The starting design was a 113-residue nanobody against a DsrE family protein from Sphingosinicellaceae, and it sat with its framework, CDR2 and CDR3 against the target. All structures and binding effects here came from computation, not measurement.

Target sequence: MNKLMLIAATAALALATAPARATDGPVFMGFGSHTPVDVNVVIPKGTVLRHAYDATKATPGKRNPVFEAAARFINSHVGNGMPAGDVASAVVVHGNAIVELTRPEVYAARNNGAANASQAMVEEMLAKGVRFLVCGQAANNQGFSRADLLPGVELAISASSAHALLQAQGYSVNP

Starting nanobody: EVQLVESGGGVVQPGGSLRLSCVASRIILSSYGNAWYRQTPGNQRDWLATIFPDGSTKYADSVKGRFTVSRDNAKNTVYLQMNSLRPEDTALYYCRDNTNFYWGQGTLVTVSS

The two are predicted to dock like this:
């Protein structure tokens, strides 16, 4: 009766209706996990997707959720069948988030010796071609030079300039 | 138009070495960082190595200690020195500009007896 329907629903849940679990990878392991979705939106073969994020906040001791969202964009699209070469993300960074893109000794000096929880994630994302563009106006106001930033981080005139440039290069921006 | 041209691929026996080259037109490779990837049929492109504008490097675990990425700024060229090659290194090798998202057509490396 209900147990027979639950057994059938349990079998269906194991195959179709079970709560979706987060999937690690395939590009970034250990961060940027995503939940499988039974989609009906078709992404045509040959489509190139580029998306820009905007990050202003940081929570000491935690990985930056906006940086992780940029990694998730890549993981979820490649995991759903897109070629890795056709998926790109970028993060425009200003505000309190800038310090999370600094060299370890710079971060520690600004944070009472603490380690940057986002550092390993950012370094792997940079190595694999995710762009991080720092607002130069904000960096100057906070006393950061280009030499203070992790290798591969870009220093832009401003956050607005970075977004405009990325949009000219085909990156979409969320409202 | 930006073009990246890979060269130096070929057939080599296990344990052998090859040096791949990537030369660019219309961009300065040293300004943005460059990476090497490889792809086997039916699989995604796998990241191998990156050289950053400051000359620092990062490697995938699968190639660390065997492959070396380097750059010659005067020639606007990035290299991948591949040593101790194994059959599983057989692939189409691509270079990439990390900032402008440009890829070359690839150069084929075959490691077989």
């Amino acid at each position: 009766m209900n147990k027979l329907m639950l057994i059938a629903a349990t079998a269906a849940l194991a195959l179709a209706t079970a709560p979706a679990r987060a999937t690690d990878g395939p590009v970034f392991m250990g961060f940027g996990s995503h939940t499988p979705v039974d989609v009906n939106v078709v992404i045509p073969k040959g489509t190139v997707l580029r998306h820009a994020y905007d990050a202003t906040k940081a929570t000491p001791g935690k990985r930056n959720p906006v940086f992780e969202a940029a990694a998730r964009f890549i993981n979820s699209h490649v995991g759903n069948g897109m070629p890795a070469g056709d998926v790109a993300s970028a993060v425009v960074v200003h505000g309190n988030a800038i310090v999370e893109l600094t060299r370890p000794e710079v971060y520690a000096a600004r944070n009472n010796g603490a380690a940057n929880a986002s550092q390993a994630m950012v370094e792997e994302m940079l190595a694999k071609g995710v762009r991080f563009l720092v607002c130069g106006q904000a960096a100057n106001n906070q006393g950061f030079s280009r030499a203070d930033l992790l290798p591969g981080v870009e220093l832009a005139i401003s956050a607005s300039s970075a977004h405009a440039l990325l949009q000219a290069q085909g990156y979409s921006v969320n409202p | 138009e930006v073009q990246l041209v890979e060269s130096g691929g070929g057939v080599v026996q296990p344990g052998g070495s090859l040096r791949l080259s990537c030369v660019a037109s219309r961009i300065i490779l040293s300004s943005y960082g460059n990476a090497w990837y490889r792809q086997t049929p039916g699989n995604q492109r796998d990241w191998l190595a990156t050289i950053f504008p400051d000359g620092s490097t990062k490697y995938a675990d699968s190639v660390k200690g065997r492959f070396t990425v380097s750059r010659d700024n005067a020639k606007n060229t990035v290299y991948l020195q591949m040593n101790s090659l194994r059959p599983e290194d057989t692939a189409l090798y691509y270079c990439r500009d990390n900032t402008n998202f440009y890829w070359g057509q690839g150069t084929l490396v075959t490691v077989s007896s």

Numbering runs sequentially along each chain rather than by an antibody scheme. Binder Tyr37, Trp47, Thr50 and Arg96 hydrogen-bonded to the backbone of the target's helical Ala127 and Lys128. On one side, binder Phe52 covered target Leu126, Ala127, Pro151 and Gly152. On the other, binder Gln44, Phe101 and Trp103 lay along the target stretch from Val78 to Ala88. Each mutant was built on and compared with the reference, the best design up to that point.

The first mutant combined Gly33 to Ser with Lys58 to Ser, and its predicted affinity fell sharply. Gly33, in CDR1, had made no steady contact, while Lys58, in CDR2, had rested on target Ala127. The mutant could not be placed reliably, so no new contacts explained the loss.

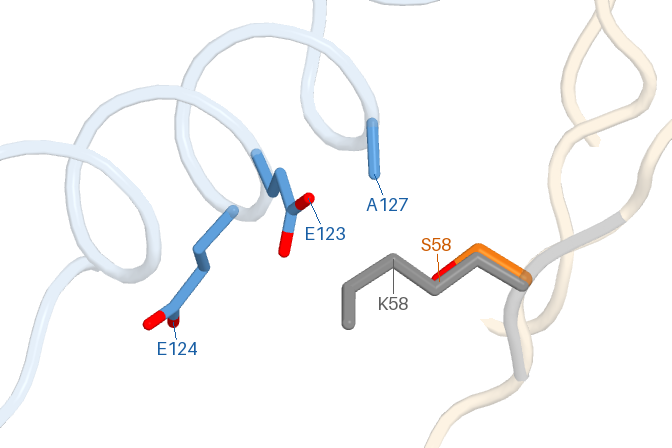
Lys58 to Ser is overlaid on the reference pose, with the old side chain gray, the new one orange, and target Glu123, Glu124 and Ala127 blue. Throughout, dashed lines are the polar contacts of just the one model drawn; the text counts only contacts that most of the models share.

Asp54 to Ser with Lys58 to Ser appeared highly detrimental to predicted binding. In CDR2, Asp54 had formed a salt bridge with target Arg103 and leaned on Pro151. The serines only grazed target Pro151 and Ala127, and the bridge was gone. Binder Ser56 picked up Pro151, but Gln44 lost target Val78 and Phe101 lost target Gly85, suggesting a wider loosening.

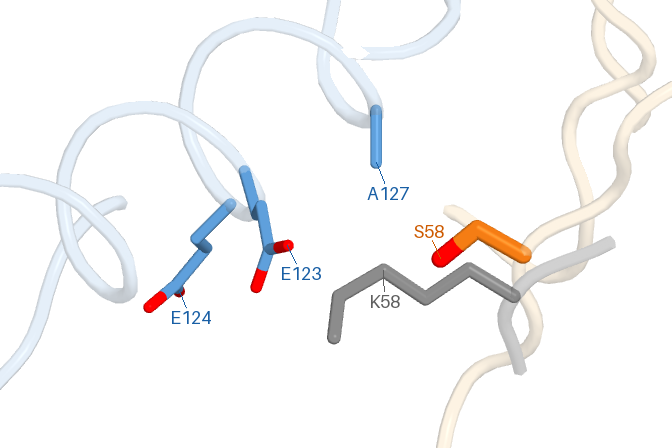
Lys58 to Ser is shown beside target Glu123, Glu124 and Ala127.

According to the prediction, Lys58 to Ser with Phe101 to Asp made the binder much worse at holding the target. Phe101, in CDR3, had lain on target Gly85 and Ala88. The pair removed that ring and shortened the side chain facing target Ala127, but no dependable pose emerged, and neither mutation could be blamed alone.

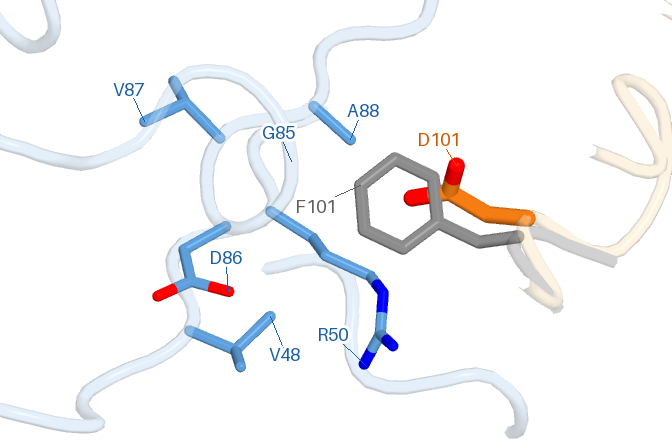
Phe101 to Asp is overlaid on the reference pose near target Arg50, Gly85 and Ala88.

With Leu29 to Val and Asp54 to Ser, computed affinity dropped steeply. Leu29, in CDR1, had no lasting contact, whereas serine at 54 removed the charge that paired with target Arg103. That may have contributed, though the mutant's placement was too uncertain to tell.

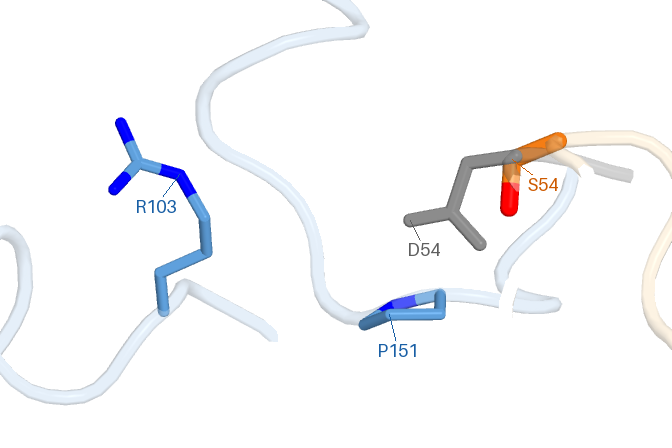
Asp54 to Ser is shown with target Arg103 and Pro151.

Asp54 to Ser with Phe101 to Asp appeared detrimental to modelled binding. Ser54 lost the bridge to target Arg103 and only brushed Pro151, which binder Ser56 now contacted. Asp101 exchanged the ring's packing for a salt bridge with target Arg50. The new ion pair apparently did not repay what had been given up.

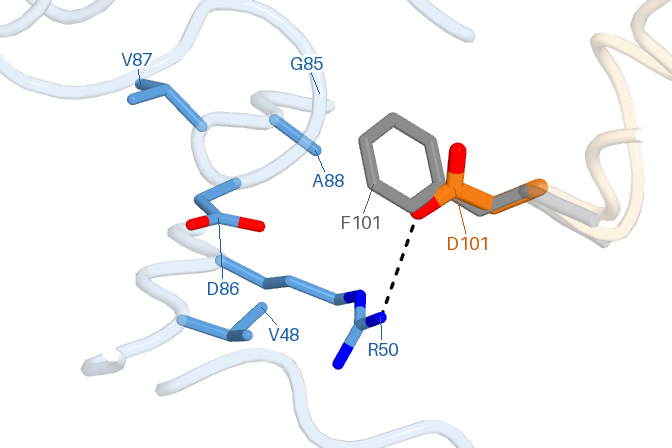
Phe101 to Asp is shown among target Arg50, Gly85 and Ala88.

Asp54 to Asn was predicted to leave the binder worse at holding the target. Asparagine, similar in size but neutral, kept the packing on target Pro151 and lost the bridge to Arg103, while binder Phe101 gained contact with target Arg50. This fairly clean comparison suggested that the charge at 54 was useful.

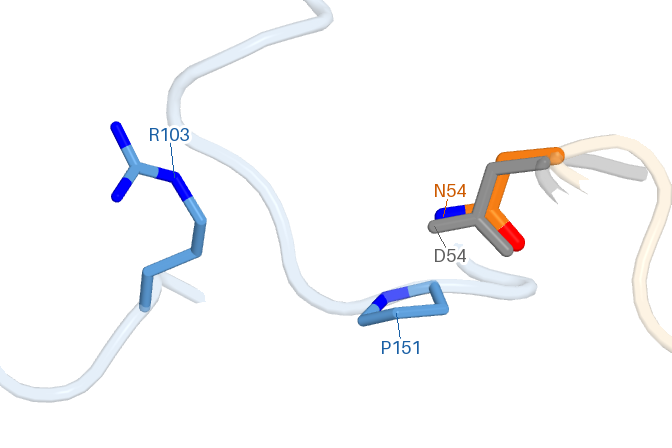
Asp54 to Asn is shown with target Arg103 and Pro151.

The next mutant carried Phe52 to Pro and Lys58 to Arg, and its expected affinity fell a long way. No trustworthy pose was found. Proline could hardly replace an aromatic ring spanning the target helix and the Pro151 loop, and it may have distorted CDR2, although the effect of arginine beside target Ala127 was not separated out.

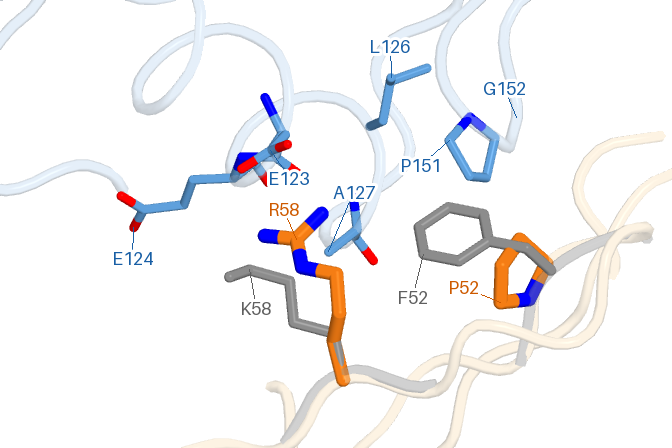
Phe52 to Pro and Lys58 to Arg are overlaid on the reference pose near target Leu126, Ala127, Pro151 and Gly152.

Lys58 to Thr with Phe101 to Asp appeared very damaging to predicted binding. Side chains that had touched target Ala127, Gly85 and Ala88 became shorter, polar ones. As with the earlier serine and aspartate pair at these positions, the binder found no convincing placement, leaving the cause open.

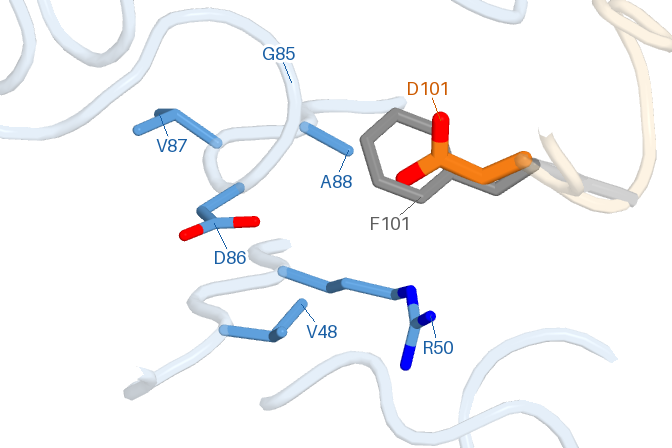
Phe101 to Asp is superimposed on the reference pose beside target Arg50, Gly85 and Ala88.

In the prediction, Pro53 to Arg made the binder far worse at holding the target. Pro53 had made no steady contact and the mutant had no reliable pose, so contacts offered no explanation. Proline's rigidity may have shaped CDR2 to present its neighbours, Phe52 and Asp54.

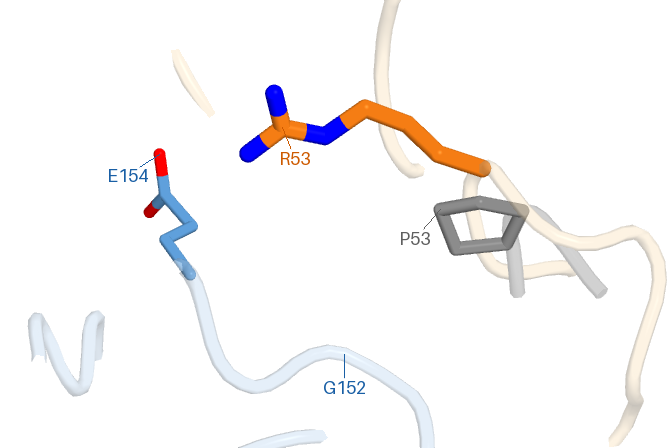
Pro53 to Arg is shown near target Gly152 and Glu154.

With Gly33 to Ser and Phe101 to Asp, predicted affinity rose. Ser33 lightly touched target Gly152, and Asp101 traded packing on target Gly85 and Ala88 for a salt bridge with Arg50, on a target strand. Binder Asn98 gained a hydrogen bond to the backbone of target Ala127, while Arg96 lost its bond to target Lys128. Adding the bridge while keeping Asp54 plausibly helped, but the credit belonged to the pair. This mutant became the reference.

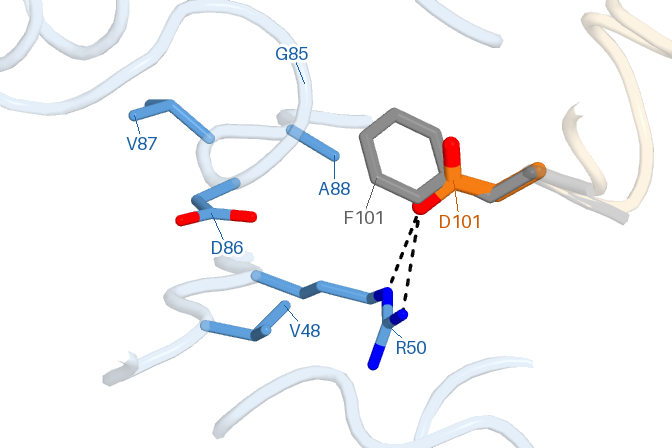
Phe101 to Asp is shown with target Arg50, Gly85 and Ala88.

Arg96 to Gly appeared strongly detrimental to computed binding. Arg96 had only skimmed target Lys128 and Gly129 in the new reference. Glycine made no steady contact, and binder Trp103 came away from target Gly85. A flexible residue at the base of CDR3 may have left the loop poorly supported.

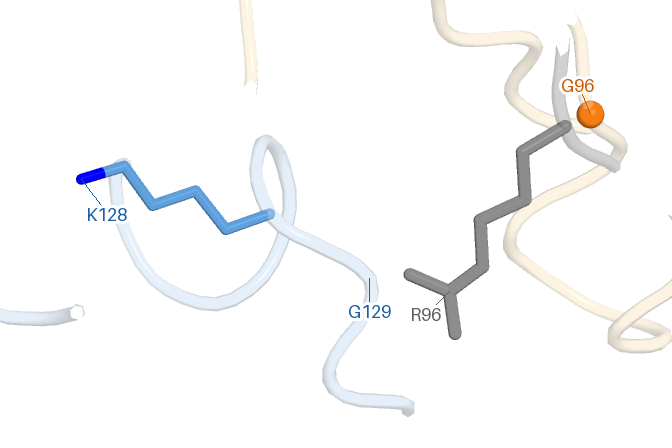
Arg96 to Gly is shown beside target Lys128 and Gly129.

Lys58 to Arg with Asn98 to Asp was predicted to weaken the binder's hold greatly. Lys58 had touched target Ala127, while Asn98 had bonded to that residue's backbone and rested on target Gly129. Aspartate cannot donate a hydrogen bond to a backbone carbonyl as asparagine can. With two mutations and no credible pose, that remained just a possible cause.

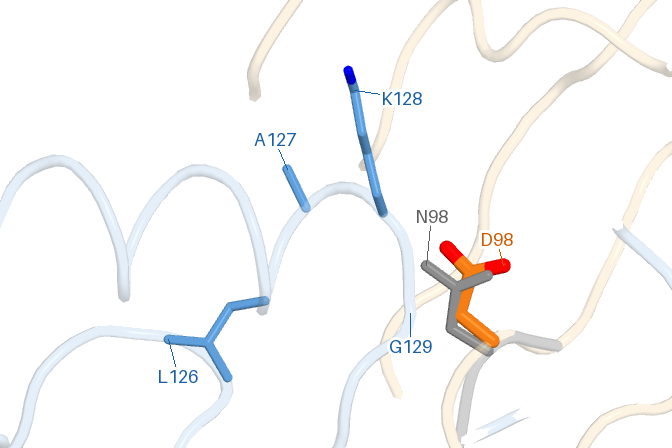
Asn98 to Asp is overlaid on the reference pose by target Leu126, Ala127, Lys128 and Gly129.

When the binder was modified by Thr50 to Met, its modelled affinity fell heavily. Thr50, in CDR2, had both nestled against target Ala127 and hydrogen-bonded to its backbone. The mutant could not be placed with confidence. Methionine lacked the hydroxyl and was probably too long for so close an approach.

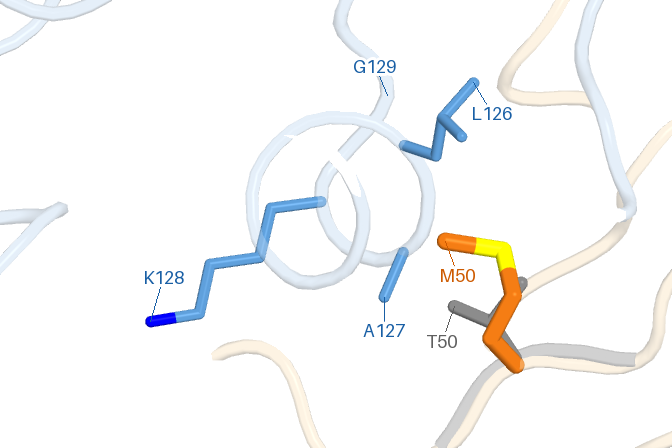
Thr50 to Met is overlaid on the reference pose against target Leu126, Ala127, Lys128 and Gly129.

Ser56 to Asp appeared very harmful to predicted binding. This CDR2 residue went from grazing target Pro151 to packing against it, but the pose shifted. Across the interface, binder Gln44 lost its contact with target Pro83 and its hydrogen bonds to the backbone of Met82 and Ala84. A small local gain seemed to have cost a distant anchor.

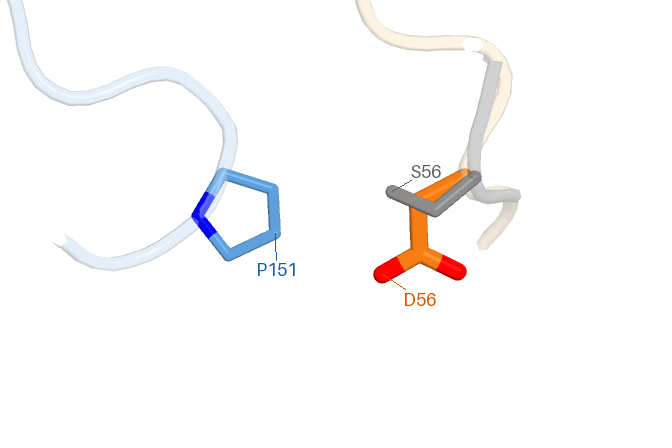
Ser56 to Asp is shown next to target Pro151.

According to the prediction, Lys58 to Ser made the binder better at holding the target. Lysine had rested on target Ala127, serine scarcely reached it, and nothing new formed, so the contacts did not explain the gain. The same mutation had fared badly alongside either Ser33 or Asp101, yet helped with both present, suggesting that its effect depended on the background. It was carried forward into the reference.

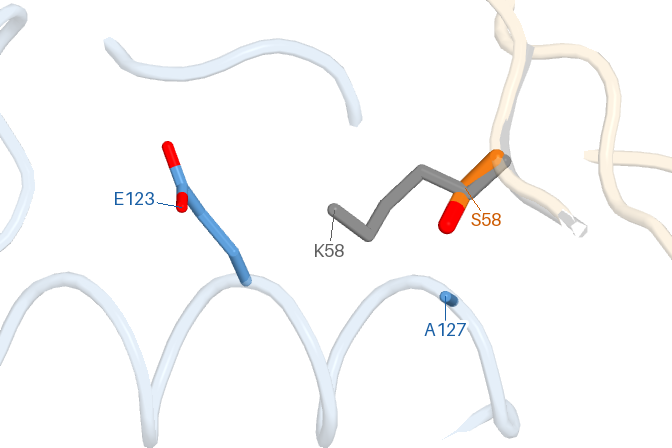
Lys58 to Ser is shown beside target Glu123 and Ala127.

With Thr99 to Ile, computed affinity dropped sharply. Thr99, in CDR3, had lain against target Arg131 and made a backbone hydrogen bond to it. Isoleucine could in principle keep that bond, so its extra bulk or missing hydroxyl was the likelier problem, though there was no firm pose to confirm this.

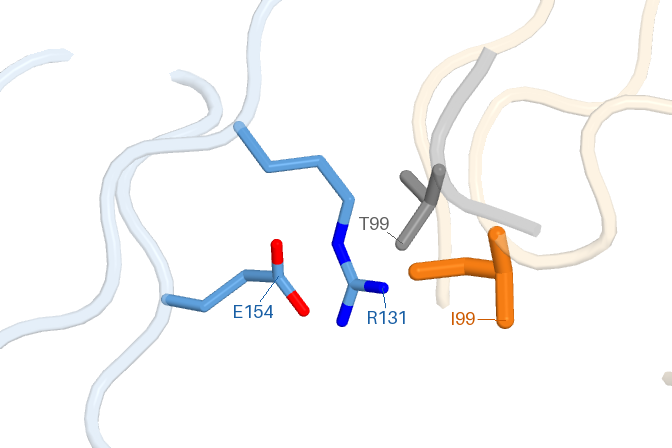
Thr99 to Ile is overlaid on the reference pose near target Arg131 and Glu154.

The best design overall carried Gly33 to Ser, Lys58 to Ser and Phe101 to Asp. It was predicted to bind far better than the start, with a confidently modelled interface.

Final nanobody: EVQLVESGGGVVQPGGSLRLSCVASRIILSSYSNAWYRQTPGNQRDWLATIFPDGSTSYADSVKGRFTVSRDNAKNTVYLQMNSLRPEDTALYYCRDNTNDYWGQGTLVTVSS

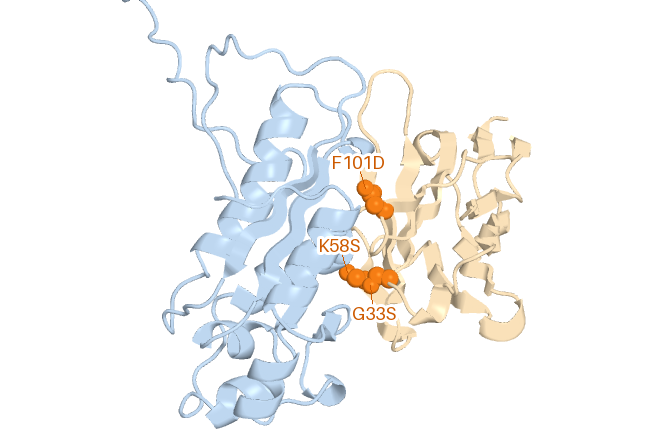
The final complex is shown with the target pale blue, the binder pale orange and the side chains changed from the start as orange spheres.

The predictions favored a binder that gripped the target's exposed backbone. Aromatic Tyr37 and Trp47 and small, polar Thr50 and Asn98 bonded to target Ala127 and Lys128, while the binder's Gln44 held target Met82 and Ala84. Around that core, the preferred binder had aromatic Phe52 across target Leu126 and Pro151, Trp103 on target Gly85, compact Thr99 against target Arg131, and an acid at 101 facing target Arg50, accompanied by serines at 33 and 58.

They also favored keeping binder Pro53 and Arg96 despite their sparse contacts, and Asp54, although its salt bridge was not among the final design's main contacts. The changes to avoid were larger hydrophobic side chains at binder positions 50 and 99, an acid at 56 and, less certainly because they came paired with Arg58, proline at 52 or an acid at 98.